Interviewer: The target is an FHA domain-containing protein from Nocardia.

Target sequence: MRPVLDRAVGALILENGTAYPLDRPYVIGRGPQADDAVRAATAAPIVIQRDRHVSRVHAYVSVDDGKVFVRDATATSGTFIAPPGTDQWTRITTSPTELRPGWSVRISDRVLTYRPDDHPTP

Starting minibinder sequence: MSEEEEDEETDRKFDREFRAFMRKYARLYRRLRREGASRRRQARALRRLLYYAVNYYNLKHHRDGNEEDFRIFKRAFALYERVKRLAR

The two are predicted to dock like this:
Amino acid sequence: MRPVLDRAVGALILENGTAYPLDRPYVIGRGPQADDAVRAATAAPIVIQRDRHVSRVHAYVSVDDGKVFVRDATATSGTFIAPPGTDQWTRITTSPTELRPGWSVRISDRVLTYRPDDHPTP
Amino acid sequence: MSEEEEDEETDRKFDREFRAFMRKYARLYRRLRREGASRRRQARALRRLLYYAVNYYNLKHHRDGNEEDFRIFKRAFALYERVKRLAR
Repeated sequence: MRPVLDRAVGALILENGTAYPLDRPYVIGRGPQADDAVRAATAAPIVIQRDRHVSRVHAYVSVDDGKVFVRDATATSGTFIAPPGTDQWTRITTSPTELRPGWSVRISDRVLTYRPDDHPTP
Repeated sequence: MSEEEEDEETDRKFDREFRAFMRKYARLYRRLRREGASRRRQARALRRLLYYAVNYYNLKHHRDGNEEDFRIFKRAFALYERVKRLAR
């Protein structure tokens, strides 16, 4: 397993409220276990189910030097990002693109949002 | 063989492999406890077990829509985060 950050820089929040801490790499798709990193336990899965417009391995999320990156995994329907409060979706490539705090990733009609705050109530 | 059949075979292989890893680390964890190994060593084995369990049940509850599998996923995830700190 890659070195893990002492604490997450935030979380990637699915629409159903599930929070994935951004202290580890992720593979997003309808069947991310098809990716070798998920099978080798060096990345964790985020599942977007029952949507044939979502590739089995659709996008990758990584954390490097305190920044969050997303890249498309050659997905048929593409991977898109947008700033908070807008519908200005920009298609990304297979090269890493920074996902800034508050920005969202869209895969088909599903949205995940980078929430940069990981402070529990005292 | 169709793409759907290939996907199903990949899923079965993943399930088989992850269940095998969960059994492996459950046995290791129990052995370390019986032997009185250090808390850190015990936590490291438990962390590995929980990592596989979290990912297994994450994928399983999405496939079967089972609320019990979702609860197992959530509990395993919470415990994994706690144990991760102990395993440092």

Designer: Every structure and outcome here is a computed prediction, with no experimental measurement behind it.

Interviewer: How would you tag the binder mutant H62N: better, worse or a tie?

Designer: Worse, by prediction, so the starting design remains the current lead. Position 62 is on helix 2. Neither version is placed reliably on the target, so there are no contacts to explain the difference.

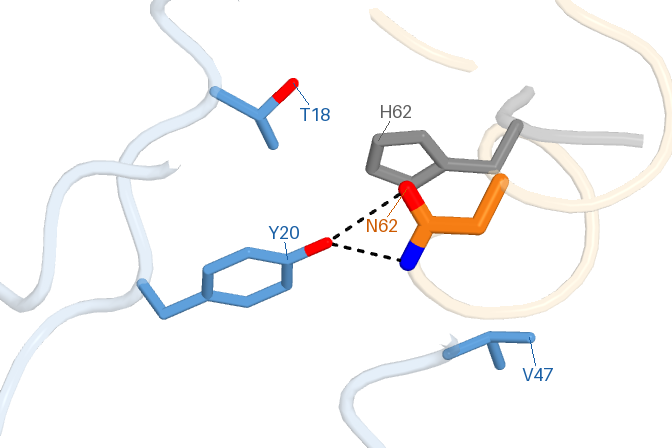
H62N, with the old binder laid onto the new pose, showing the old side chain in gray, the new one in orange and target T18, Y20 and V47 in blue. These views use one predicted model apiece and draw its polar contacts as dashes; only those that persist from model to model count as bonds in the text.

Interviewer: What happens to binding with F18Y?

Designer: It is predicted to improve, and this becomes the current lead. The phenylalanine version has no dependable pose, whereas the tyrosine, on helix 1, rests against target R39 and hydrogen-bonds to the backbone of target V38. The added hydroxyl plausibly anchors the ring.

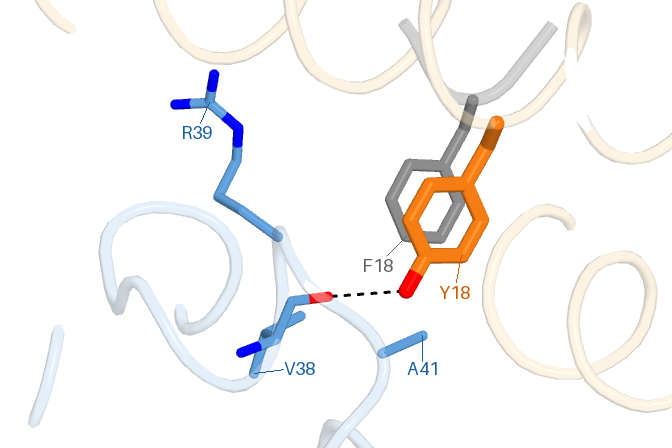
F18Y beside target V38, R39 and A41.

Interviewer: What's the effect of K13G?

Designer: Negative, and strongly so in the prediction. This helix 1 lysine only grazes target R39, yet with glycine the binder has no convincing placement. So small a contact hardly explains that; glycine's flexibility may destabilize the helix.

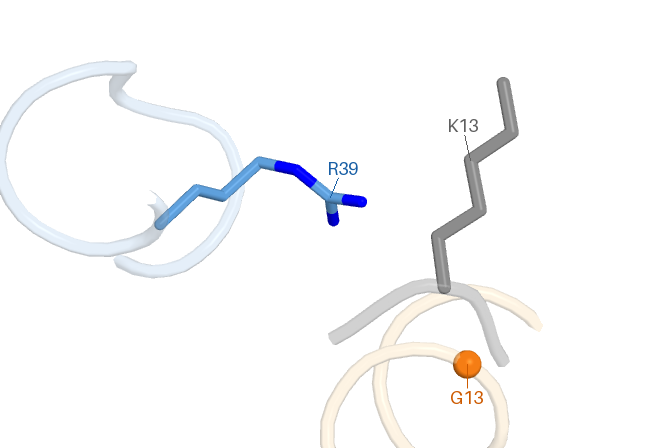
K13G beside target R39.

Interviewer: Is D7P better, worse or a tie?

Designer: Far worse, as modelled. The aspartate on helix 1 forms a salt bridge with target R56, and the proline mutant has no reliable pose. Proline removes both the charge and a backbone hydrogen-bond donor, so it could damage the pairing and the helix together.

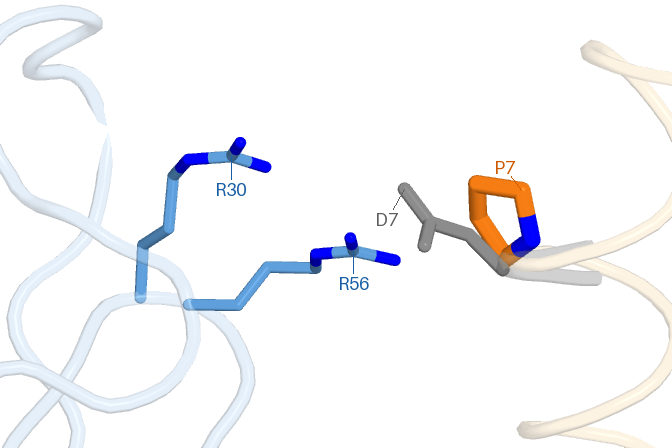
D7P, laid onto the earlier design's pose, with target R30 and R56.

Interviewer: What happens if we go with H62M?

Designer: Predicted binding gets much weaker. In the current lead, the histidine lies against target V47 and Q49 and hydrogen-bonds to that glutamine. With methionine, the placement becomes uncertain. A flexible, nonpolar chain seems a poor substitute for the polar ring.

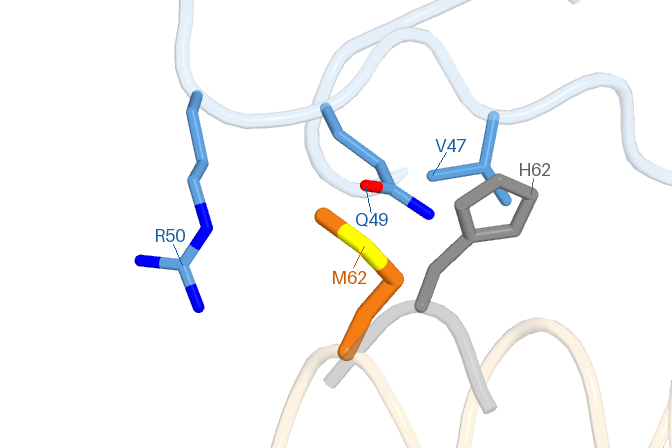
H62M near target V47, Q49 and R50.

Interviewer: And the effect of L59V?

Designer: Positive, with a large predicted gain, making this the current lead. On helix 2, leucine touches target P32, Q33, P45 and V47, while valine keeps only Q33 and P45. Elsewhere, binder E3 and E6 gain salt bridges to target R56, though binder H62 loses its hydrogen bond to target Q49. The shorter side chain may let the whole binder seat more favorably.

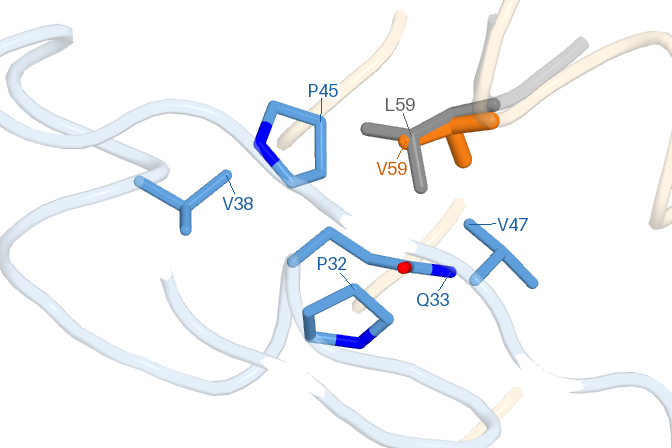
L59V among target P32, Q33, V38, P45 and V47.

Interviewer: Which tag does T10S get?

Designer: Worse, in the prediction. Both threonine and serine contact target Q33 and A34 from helix 1. Binder F14 and Y18 gain some packing, but binder E3 loses its salt bridge to target R56, and binder K13 leaves target R39. Threonine's methyl group may help position the helix.

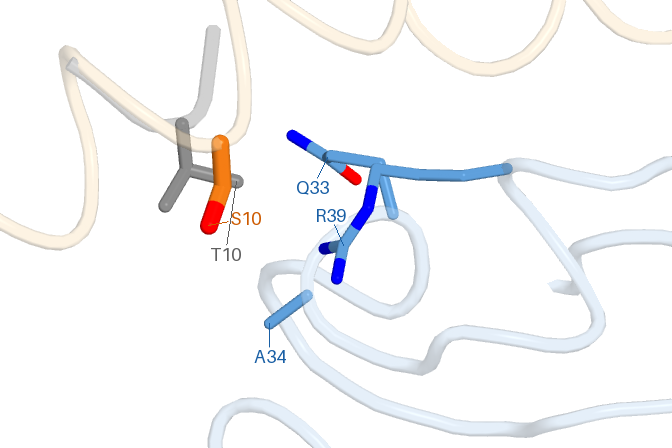
T10S with target Q33, A34 and R39.

Interviewer: What does K13Y do to binding?

Designer: It is expected to weaken sharply. Lysine lies against target R39 in the current lead, and tyrosine leaves the binder without a trustworthy pose. Since glycine also fares badly, simply removing a positive charge near that arginine appears not to help.

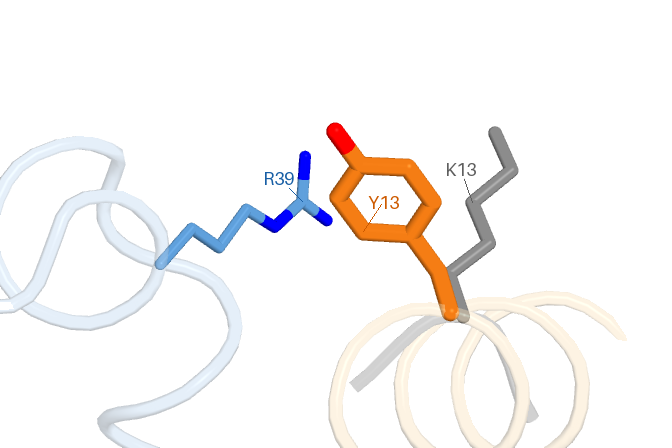
K13Y next to target R39.

Interviewer: Your verdict on K13F?

Designer: Negative, again by a wide computed margin. The lysine's contact with target R39 gives way to an unresolved placement, so tyrosine's hydroxyl is unlikely to be the problem. Lysine's long, charged, helix-friendly chain may support this acid-rich stretch of the binder in a way that glycine and the aromatics cannot.

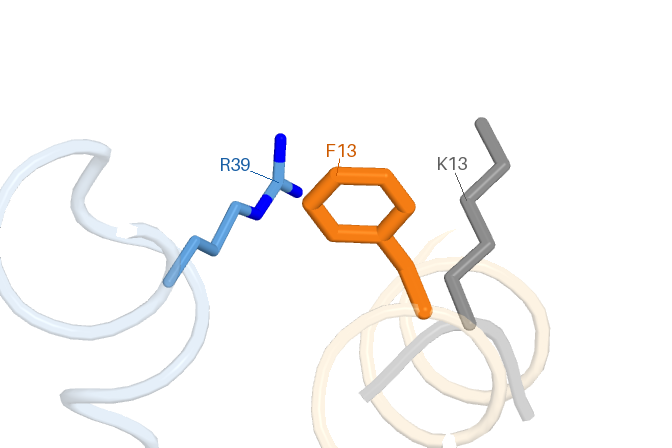
K13F next to target R39.

Interviewer: Better, worse or a tie for N55Q?

Designer: Far worse, as predicted binding goes. Either amide, on helix 2, contacts target A44 and P45. Some packing appears elsewhere, but salt bridges vanish between binder D7 and target R30 and between binder E17 and target R39, and binder K13 also loses touch with that last arginine. The extra methylene may shift the binder enough to disturb helix 1.

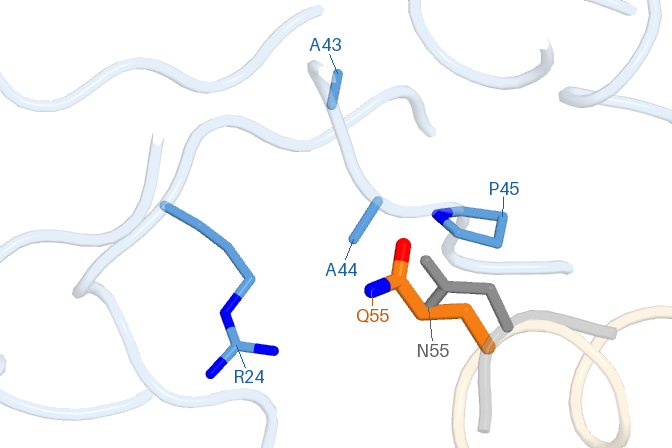
N55Q with target R24, A43, A44 and P45.

Interviewer: What happens with F77Q?

Designer: Modelled binding improves, and the mutation joins the current lead. On helix 3, phenylalanine leans on target P21, whereas glutamine hydrogen-bonds to the backbone of target A19. That strand backbone apparently suits a polar partner better than the nearby surface suits a hydrophobic ring.

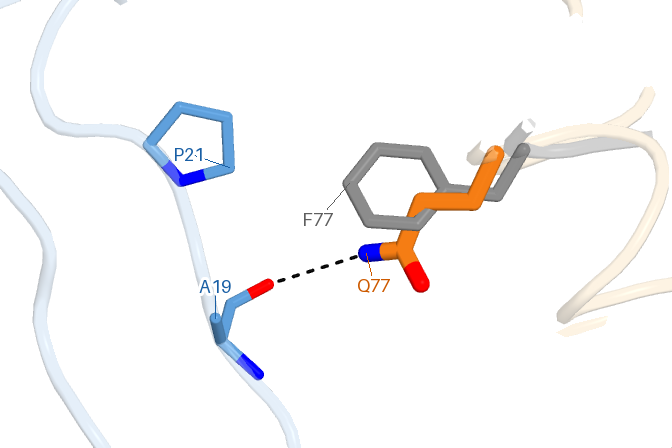
F77Q beside target A19 and P21.

Interviewer: What about N55Q together with H62L?

Designer: Negative, by prediction. Glutamine still meets target A44 and P45, and leucine keeps the contacts with target V47 and Q49, with a backbone hydrogen bond to the latter. Packing shifts elsewhere, and binder N58 loses its hydrogen bond to the backbone of target P45. The drop is smaller than for N55Q alone, but the lead has changed too, so leucine can't be credited.

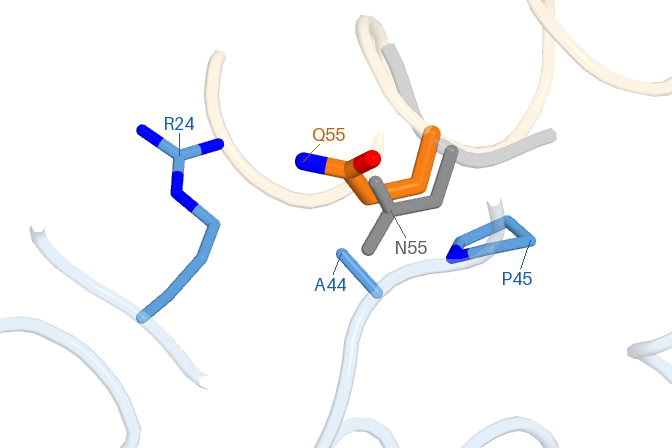
N55Q in the double mutant, with target R24, A44 and P45.

Interviewer: How do you tag H62W?

Designer: Worse, as computed. Tryptophan touches target V47 and Q49, as histidine does. The losses are around target R39, which parts from binder K13 and F14 and keeps only packing with binder E17 in place of a salt bridge. The larger ring may nudge the binder out of position.

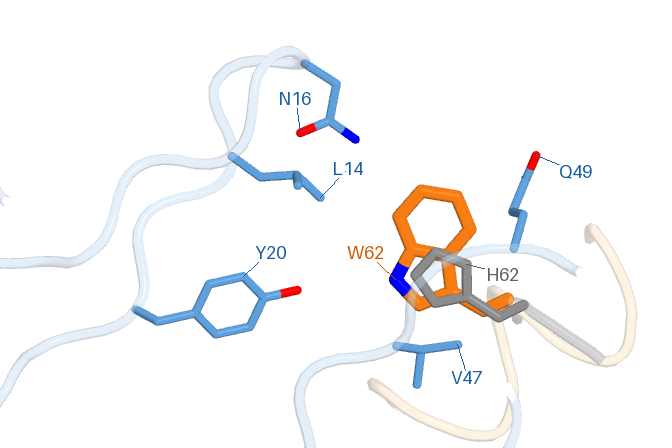
H62W among target L14, N16, Y20, V47 and Q49.

Interviewer: What becomes of binding with Y18L?

Designer: It gets weaker in the prediction. Leucine still reaches target R39 but cannot make tyrosine's hydrogen bond to the backbone of target V38, and added packing elsewhere doesn't compensate. Together with F18Y, this suggests that the hydroxyl matters.

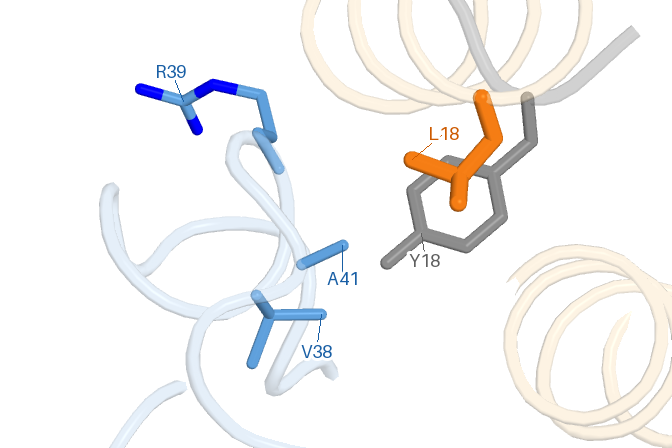
Y18L beside target V38, R39 and A41.

Interviewer: What's the effect of R47A plus Y80E?

Designer: Positive, as modelled, and both enter the current lead. Position 47, on helix 2, has no lasting target contact either way. On helix 3, tyrosine 80 only brushes target V4 and R24, while glutamate forms a salt bridge with that arginine. Binder E81 gives up its own bridge to it, and binder K84 leaves target D6 and sits near the arginine's like charge. The new pairing is a plausible reason for the gain, but neither mutation is assessed alone.

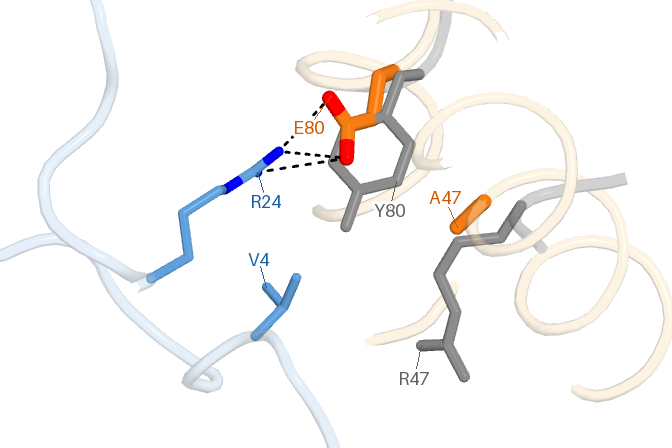
Y80E and R47A, with target V4 and R24.

Interviewer: On this lead, is H62N better, worse or a tie?

Designer: Predicted worse here too. Asparagine preserves the contacts with target V47 and Q49, including the backbone hydrogen bond, while binder K13 loses its touch on target R39. The local contacts don't explain the preference for histidine.

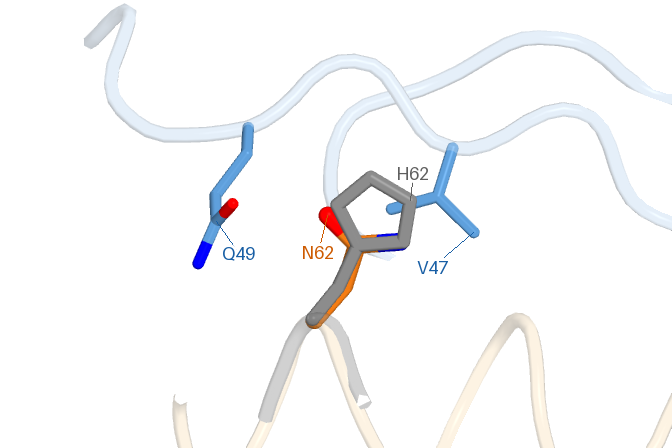
H62N with target V47 and Q49.

Interviewer: What happens if we combine D11N and K74E?

Designer: Very little: expected binding is roughly unchanged, so the current lead stays. On helix 1, asparagine hydrogen-bonds to target Q33 just as aspartate does, suggesting that the bond needs no charge. On helix 3, lysine 74 only skims target T18, and glutamate makes no persistent contact.

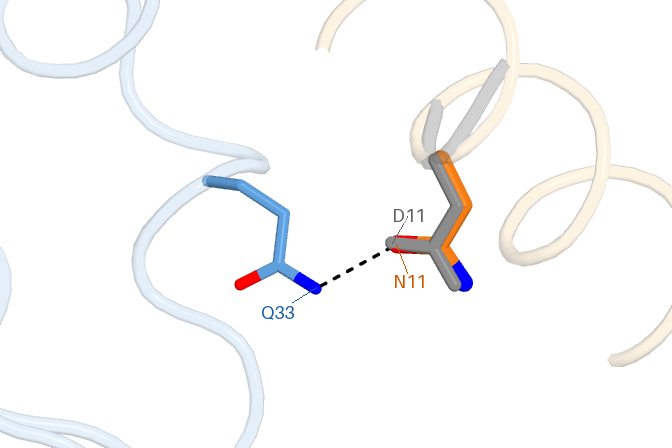
D11N beside target Q33.

Interviewer: A verdict on Y51F?

Designer: Neutral, by prediction, so tyrosine stays. From helix 2 it contacts target V4, R24 and A41 and hydrogen-bonds to that alanine's backbone. Phenylalanine keeps only the packing with target R24 and A41, and binder H62 loses its packing against target Q49. Here the ring seems to matter more than the hydroxyl.

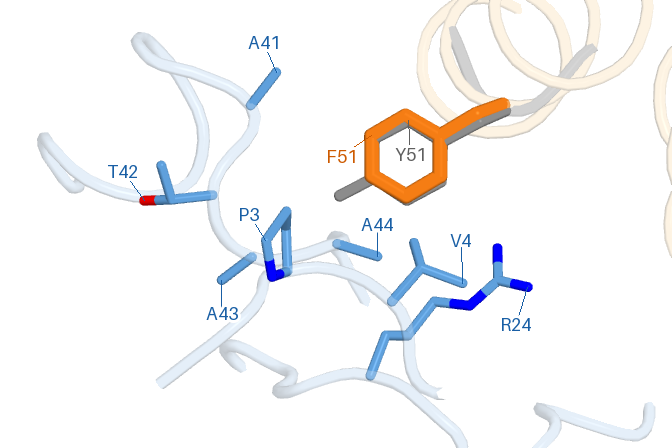
Y51F among target P3, V4, R24, A41, T42, A43 and A44.

Interviewer: And the tag for V59I?

Designer: A computed tie, so valine stays. Isoleucine keeps the contacts with target Q33 and P45 and adds target P32 without benefit. It is as large as leucine but branches near the backbone like valine, so shape may explain this position better than size.

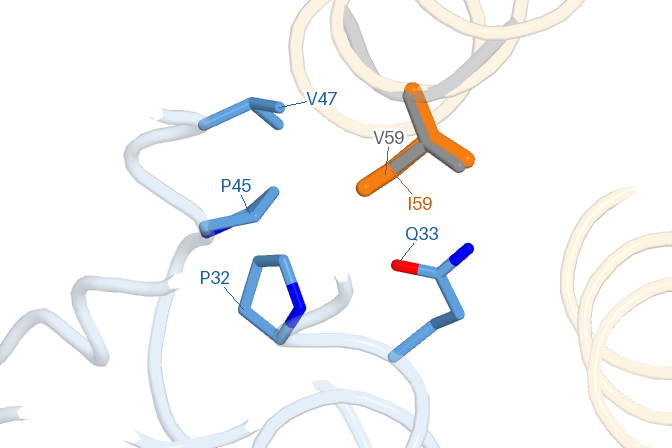
V59I with target P32, Q33, P45 and V47.

Interviewer: Which design comes out best overall?

Designer: The one carrying F18Y, R47A, L59V, F77Q and Y80E. Its predicted binding is far better than the start's, and its interface is modelled with confidence.

Its sequence: MSEEEEDEETDRKFDREYRAFMRKYARLYRRLRREGASRRRQARALARLLYYAVNYYNVKHHRDGNEEDFRIFKRAQALEERVKRLAR

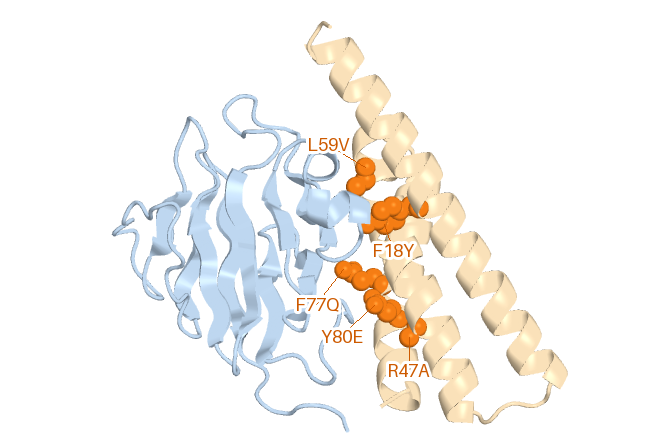
The whole final complex, with the target in pale blue, the binder in pale orange and the side chains that differ from the start as orange spheres.

Interviewer: So what does this target want from a binder?

Designer: The predictions favor acidic side chains facing its arginines: binder E3 with target R30 and R56, binder D7 with target R56, binder E17 with target R39, and binder E80 with target R24. They also favor hydrogen bonds to its backbone, from binder Y18 to target V38 and from binder Q77 to target A19.

On helix 2, they favor compact side chains against target P45, with asparagine at binder position 55 and valine or isoleucine at 59. Histidine is preferred at binder position 62, against target V47 and Q49, and lysine at binder position 13, despite its modest contact. There is latitude at binder position 51, where tyrosine or phenylalanine serves, and apparently at 11, where aspartate or asparagine does.

In the binder, the predictions argue against proline at 7, glycine or aromatics at 13, trimming the threonine at 10, dropping the hydroxyl at 18, lengthening the side chain at 55, leucine at 59, and asparagine, methionine or tryptophan at 62.